# Refining a helical minibinder against poly [ADP-ribose] polymerase

The starting design was a 63-residue minibinder that laid two helices against poly [ADP-ribose] polymerase.

Target sequence: MQYEWAEDDFDLPAGLSRLGHDEPVSGRKYVMYHGTTRQNAEAILTSGFRQSADGMLGRGVYLSRDLKKASCYPIGHPESDRAVIKVSVDVGKVIAINRQNHPYQKTWHDLGYDTAWVPPNCGMVRSGLEEDCVWDPDRIQIINIINPRPAHAYGYK

Starting binder: QPSDAYDAANRLAWLARLRRYLQRKLRRLMRHGDSGDSEWEARMIMIQLRQISRQMARAARAQ

Predicted complex (target, then binder):
Amino acid sequence: MQYEWAEDDFDLPAGLSRLGHDEPVSGRKYVMYHGTTRQNAEAILTSGFRQSADGMLGRGVYLSRDLKKASCYPIGHPESDRAVIKVSVDVGKVIAINRQNHPYQKTWHDLGYDTAWVPPNCGMVRSGLEEDCVWDPDRIQIINIINPRPAHAYGYK
Amino acid sequence: QPSDAYDAANRLAWLARLRRYLQRKLRRLMRHGDSGDSEWEARMIMIQLRQISRQMARAARAQ
């Protein structure tokens, strides 16, 4: 079974924009995505995001910049068990972590940063894509949940 | 402050637009849904709508 992930057509309000592959500008708000299981999506919708205890950038909430990347998570779960949560993130003070073993790679929040990001193609992420981590779940506002749909080409026109 | 009232009004307006979108999404799902996935999706939208109502109430108090 193949699945499709379609962006919603809800118009974003003023002051909320998409990042693409660019550095987040401190103090701005951006659309981001979080891929998870359906069970975890229900928990997040009910009780809010929780920090991951660990990851490439340490403690925080890991977010993707686009729906396609988010839909690949969590790794090792069938696509039918996934959901993507579309969010607004108030990024606050931003730091770029641009190499493995950067001095602040896991301690950036202790130094006063609210969001850390890994730039594309800097040798840290195998895919060459960005990684973004927001320390405080209260900076994240849920907008919508996006569900996978069976692809019609496989067995239906 | 006028900017705070403007910010709250902007937030309320787009939350109302999102609520209307989700209400339409829920109505469509209830008419065309035919599986257990439909029940789960409907429950998720209902949770979202409850949270949006809470957010709208909070935004209204910040004016």

On the binder's first helix, Trp14, Arg17, Leu18 and Tyr21 gathered around target Phe10, with Trp14 and Leu18 also reaching target Ile143. On the second, Trp40, Met44, Ile47 and Gln48 covered a patch including target Leu45 and Ile145, while Asp37 and Arg43 formed salt bridges to target Arg38 and Glu42.

All structures and binding outcomes here were predicted, not measured. Each candidate changed the best binder so far, called the parent. Residues belong to the binder unless assigned to the target.

## Candidate 1

Changing isoleucine 47 to glycine left predicted binding essentially unchanged. Ile47 had rested on target Glu42 and Leu45, whereas glycine made no lasting contact. The binder adopted a different pose, so the tie said little about the original contact. The parent was kept.

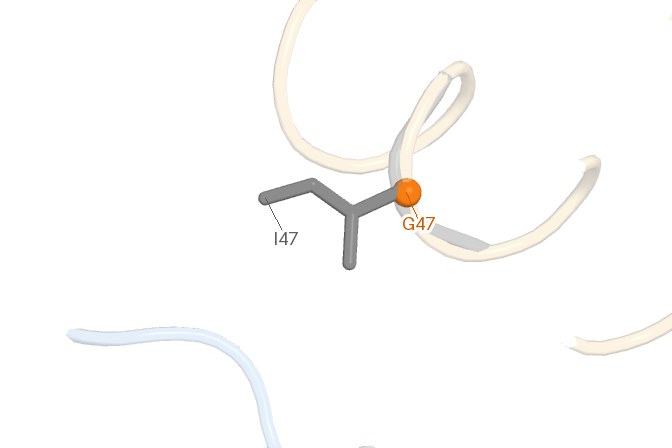
Isoleucine 47 to glycine, with the parent superimposed on the new pose; close-ups show old side chains gray, new ones orange and any nearby target residues blue. The close-ups each come from a single predicted structure, whose polar contacts are dashed; the discussion ignores those that don't recur across predictions.

## Candidate 2

Arginine 17 to isoleucine, aspartate 37 to glutamine and methionine 44 to arginine together greatly reduced predicted binding. The binder docked differently: position 17 moved from target Phe10 to Glu42 and Leu45, and position 44 left target Leu45 for Pro13. Neutral Gln37 lacked the salt bridge to target Arg38. No single change could be blamed.

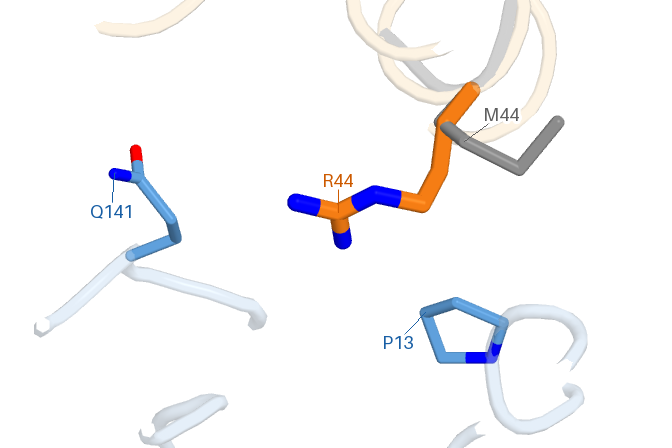
Methionine 44 to arginine, with the parent superimposed on the new pose, near target Pro13 and Gln141.

## Candidate 3

Tryptophan 40 to methionine was predicted to destabilize the complex. The indole had lain against target Arg38, Ile145 and Asn147, but methionine held none of them. The pose shifted, and Glu41 lost its hydrogen bond to target Asn147. The broad ring probably braced this end of the helix.

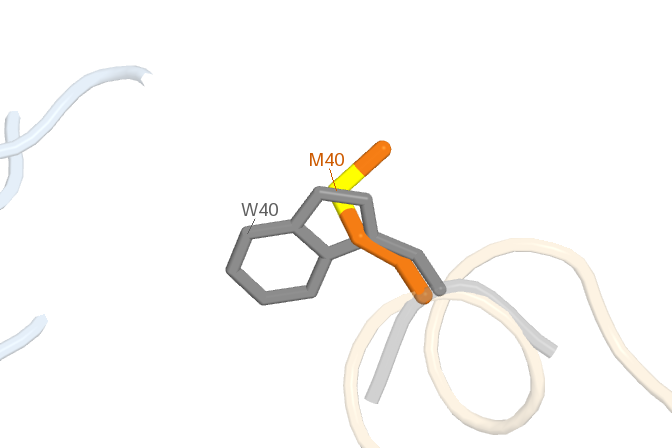
Tryptophan 40 to methionine, with the parent superimposed on the new pose.

## Candidate 4

With tyrosine 21 changed to tryptophan, predicted binding improved. Trp21 retained the packing against target Asp8 and Phe10, reached target Asn144 and hydrogen-bonded to target Asp9. Lys25 also gained a hydrogen bond to target Asn144. The larger ring, with its NH donor, apparently suited this acidic loop. This candidate became the parent.

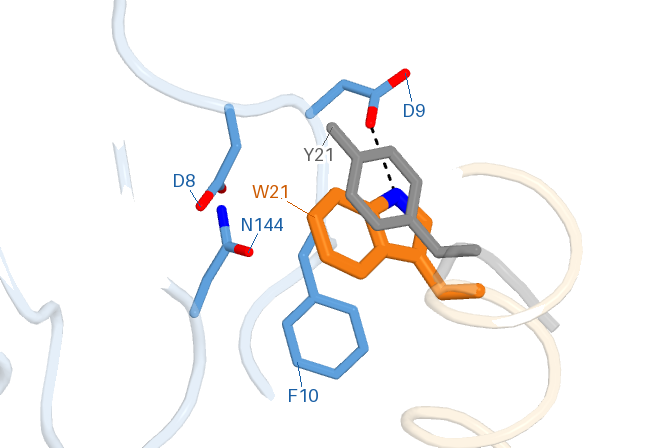
Tyrosine 21 to tryptophan among target Asp8, Asp9, Phe10 and Asn144.

## Candidate 5

Glutamate 41 to glutamine, paired with glutamine 48 to histidine, scored above the parent. His48 stayed against target Leu45, added packing on target Ile142 and Ile143, and hydrogen-bonded to the backbone of target Ile142 instead of Ile143. Gln41 gave up the hydrogen bond to target Asn147. A compact polar ring plausibly fitted the strand edge, although neither change was tested alone. Both were carried forward.

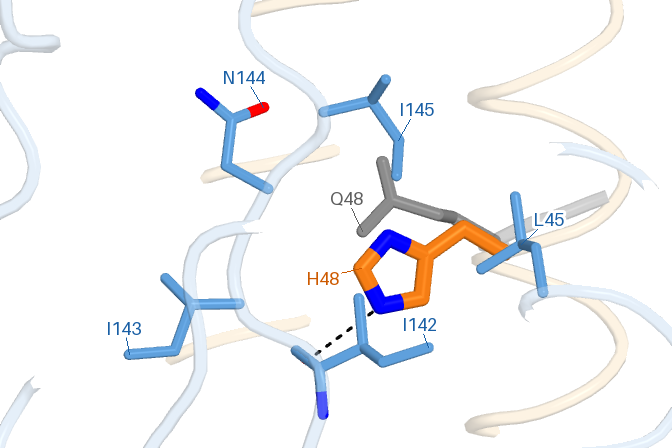
Glutamine 48 to histidine beside target Leu45 and Ile142 through Ile145.

## Candidate 6

Arginine 17 to alanine was predicted to be harmless. Arginine had hydrogen-bonded to the backbone of target Asp11 and packed against target Pro13; alanine merely grazed target Phe10. Those arginine contacts seemed dispensable, but without a gain the parent stayed.

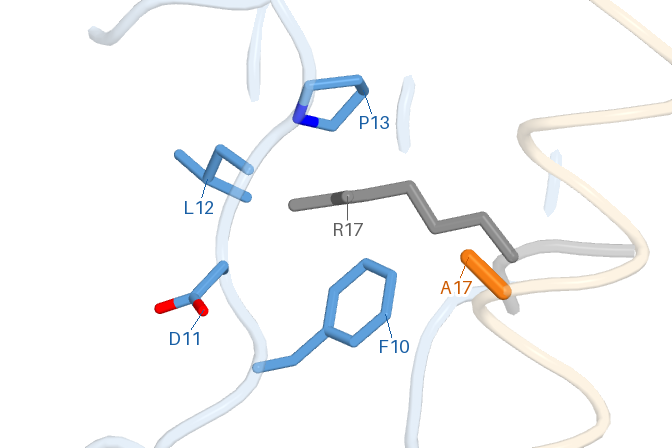
Arginine 17 to alanine beside target Phe10 through Pro13.

## Candidate 7

A candidate combining arginine 11 to alanine, leucine 22 to glutamate and arginine 28 to leucine was expected to be a much weaker binder. Position 11 lost its hydrogen bond to target Gln141, and Glu22 sat near the like charge of target Asp8. Adding negative charge while removing Arg28 beside this acidic loop may have been costly.

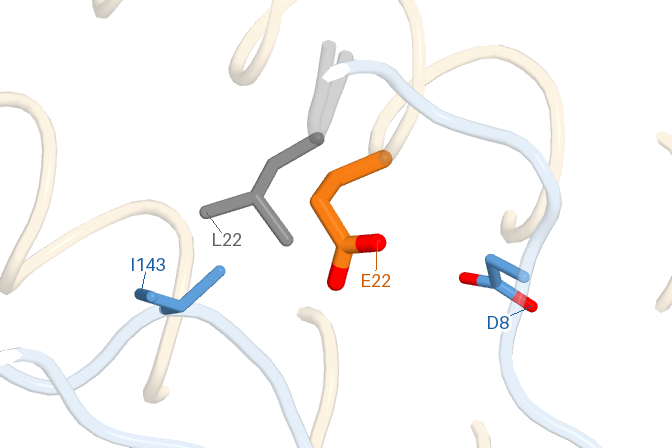
Leucine 22 to glutamate near target Asp8 and Ile143.

## Candidate 8

Leucine 22 to methionine alone sharply reduced predicted binding. Both side chains only brushed the target, near its Ile143, so direct contacts did not explain the drop. Trp14 lost target Leu16 and Arg17 lost target Asp11 and Pro13, suggesting that leucine helped seat the first helix.

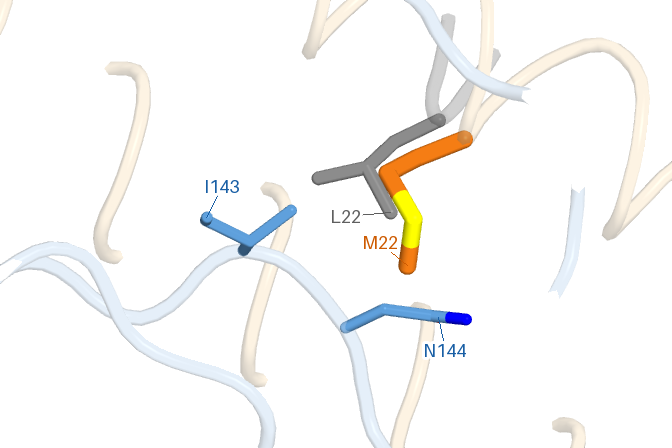
Leucine 22 to methionine near target Ile143 and Asn144.

## Candidate 9

Tryptophan 40 to tyrosine, glutamine 41 to leucine and isoleucine 47 to tyrosine scored far below the parent. No reliable pose emerged. The changes removed the indole from target Arg38 and enlarged the side chain facing target Glu42 and Leu45, but their effects could not be separated.

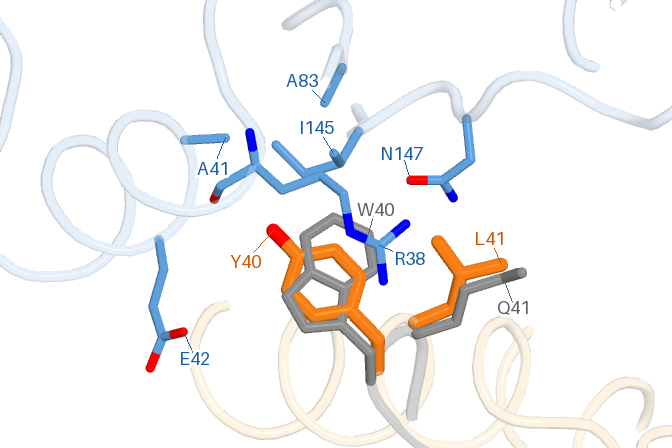
Tryptophan 40 to tyrosine and glutamine 41 to leucine, placed on the parent's pose near target Arg38, Ile145 and Asn147.

## Candidate 10

Lysine 25 to serine with histidine 48 to phenylalanine was predicted to be very harmful. Ser25 no longer reached target Asn144. Phe48 still packed against target Leu45, Ile142 and Ile143, but could not form histidine's backbone hydrogen bond. Lost polar contacts at either position may have contributed.

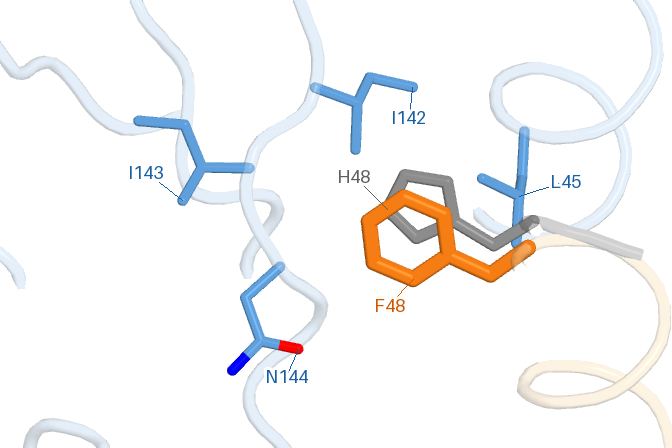
Histidine 48 to phenylalanine beside target Leu45 and Ile142 through Asn144.

## Candidate 11

Methionine 44 to isoleucine, histidine 48 to valine and glutamine 51 to phenylalanine were together predicted to destabilize the complex severely. The binder's placement was uncertain. The replacement side chains could not supply the hydrogen bonds that His48 and Gln51 had made to the backbone of target Ile142 and Thr46, and β-branched residues generally favor helices less.

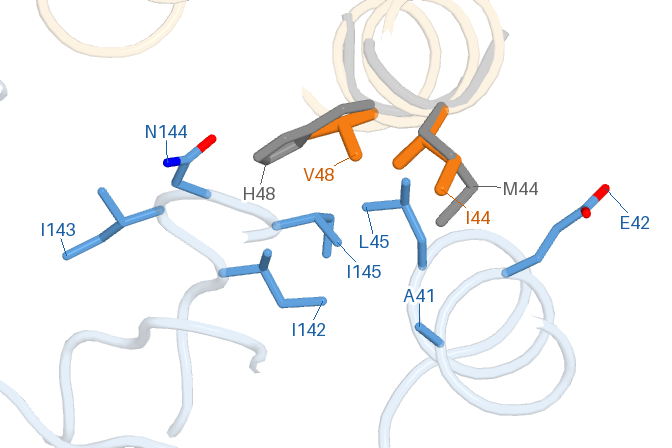
Methionine 44 to isoleucine and histidine 48 to valine, placed on the parent's pose near target Glu42, Leu45 and Ile142.

## Candidate 12

Predicted binding fell steeply with lysine 25 to asparagine, isoleucine 47 to tryptophan and histidine 48 to tryptophan. The model found no dependable pose. Adjacent indoles may have crowded target Leu45, and asparagine may have been too short to reach target Asn144.

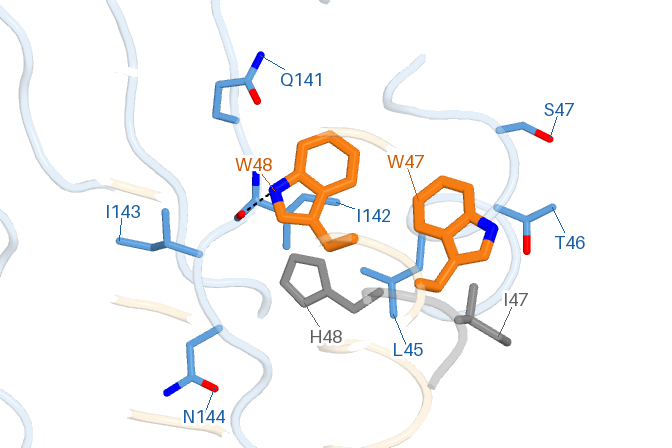
Isoleucine 47 and histidine 48 to tryptophan near target Leu45, Thr46 and Ile142.

## Candidate 13

Arginine 24 to tyrosine plus tryptophan 40 to glutamate gave a much weaker predicted binder. Neither residue at position 24 engaged the target. Glu40, despite its complementary charge, hardly reached target Arg38 and lost the packing on target Asn147, consistent with a need for the large ring.

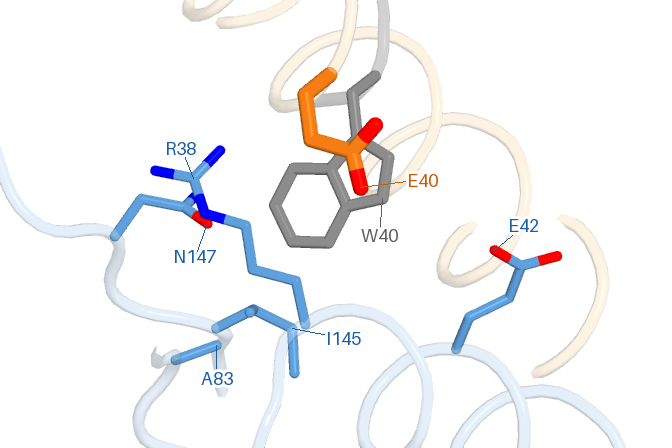
Tryptophan 40 to glutamate near target Arg38, Glu42, Ile145 and Asn147.

## Candidate 14

Arginine 24 to tyrosine, now with glutamine 41 to serine, scored far below the parent. Ser41 gained a hydrogen bond to target Asn147, but Trp21 lost its bond to target Asp9. Tyr24, shared with the previous candidate, was a suspect, though it made no steady contact and was never tested alone.

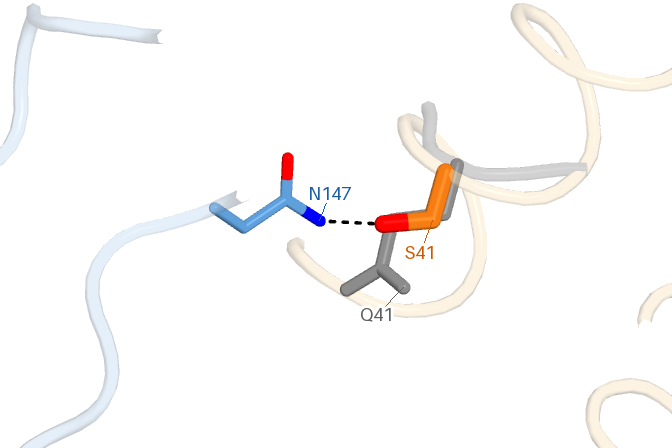
Glutamine 41 to serine beside target Asn147.

## Candidate 15

Methionine 44 to alanine made no real difference to predicted binding. Methionine had covered target Ala41, Glu42, Leu45 and Ile145, while alanine only skimmed Leu45. Trp40 traded target Asn147 for Ile145, perhaps compensating. The parent was retained.

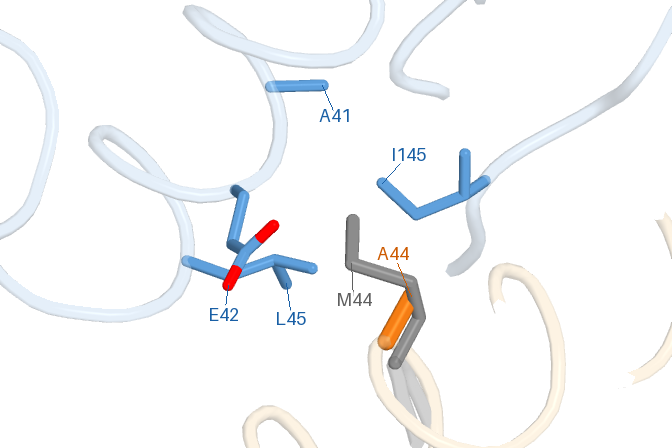
Methionine 44 to alanine facing target Ala41, Glu42, Leu45 and Ile145.

## Candidate 16

Arginine 11 to histidine, leucine 18 to isoleucine and histidine 48 to alanine scored level with the parent, which stayed. Hydrogen bonds from positions 11 and 48 disappeared. In a shifted pose, Ile18 left target Phe10 for Pro13 and Gln141, and Trp14 hydrogen-bonded to target Gln141. Such rearrangement may have offset the losses, so His48 was not indispensable.

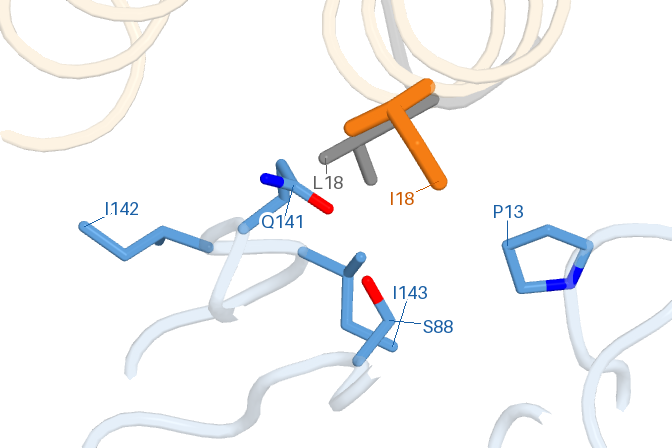
Leucine 18 to isoleucine, with the parent superimposed on the new pose, near target Pro13, Gln141 and Ile143.

## Candidate 17

Glutamine 1 to serine, arginine 17 to tyrosine and methionine 46 to arginine together improved predicted binding. Tyr17 kept the contacts with target Pro13 and the Asp11 backbone and added packing against target Phe10. Arg28 gained a salt bridge to target Asp9. Positions 1 and 46 made no steady target contact, making the new ring the likeliest contributor, though it was not isolated. All three changes were kept.

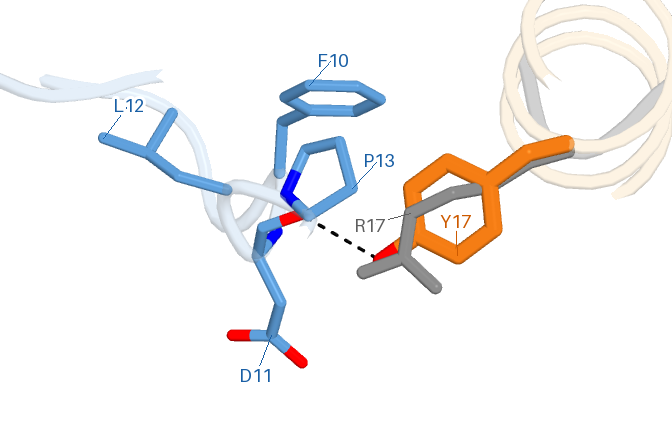
Arginine 17 to tyrosine beside target Phe10 through Pro13.

## What the predictions favor

Candidate 17 was the best design, scoring far above the start with a confidently modelled interface. It carried Ser1, Tyr17, Trp21, Gln41, Arg46 and His48.

Final binder: SPSDAYDAANRLAWLAYLRRWLQRKLRRLMRHGDSGDSEWQARMIRIHLRQISRQMARAARAQ

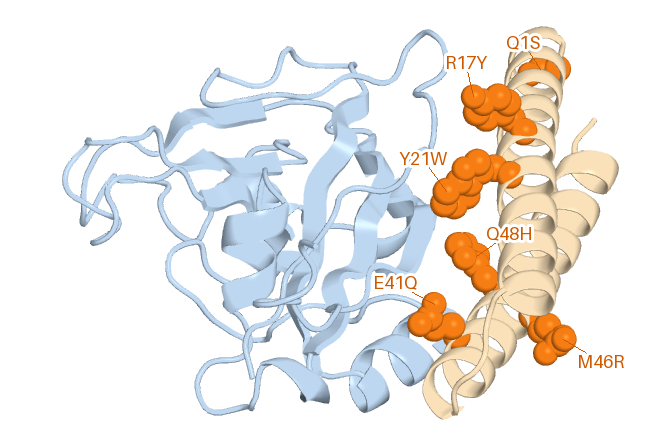
The final complex, with the target pale blue, the binder pale orange and side chains differing from the start as orange spheres.

On the first helix, the predictions favored aromatic and nonpolar side chains around target Phe10, Pro13 and Ile143: Trp14, Tyr17, Leu18 and especially Trp21. The best design also kept Leu22 and Arg24, with Lys25 reaching target Asn144 and Arg28 pairing with target Asp9.

On the second helix, they favored tryptophan at 40 against target Arg38 and a compact polar ring at 48 along the strand at target Ile142, flanked by salt bridges from Asp37 and Arg43 and hydrogen bonds from Gln51 and Gln55. Positions 17 and 44 each tolerated alanine.

The clearest changes to avoid were methionine at 22 or 40. Combinations also fared poorly when they otherwise replaced Trp40, shortened Lys25, put tyrosine at 24, placed negative charge near target Asp8, or introduced bulky aromatics at 47 or 48.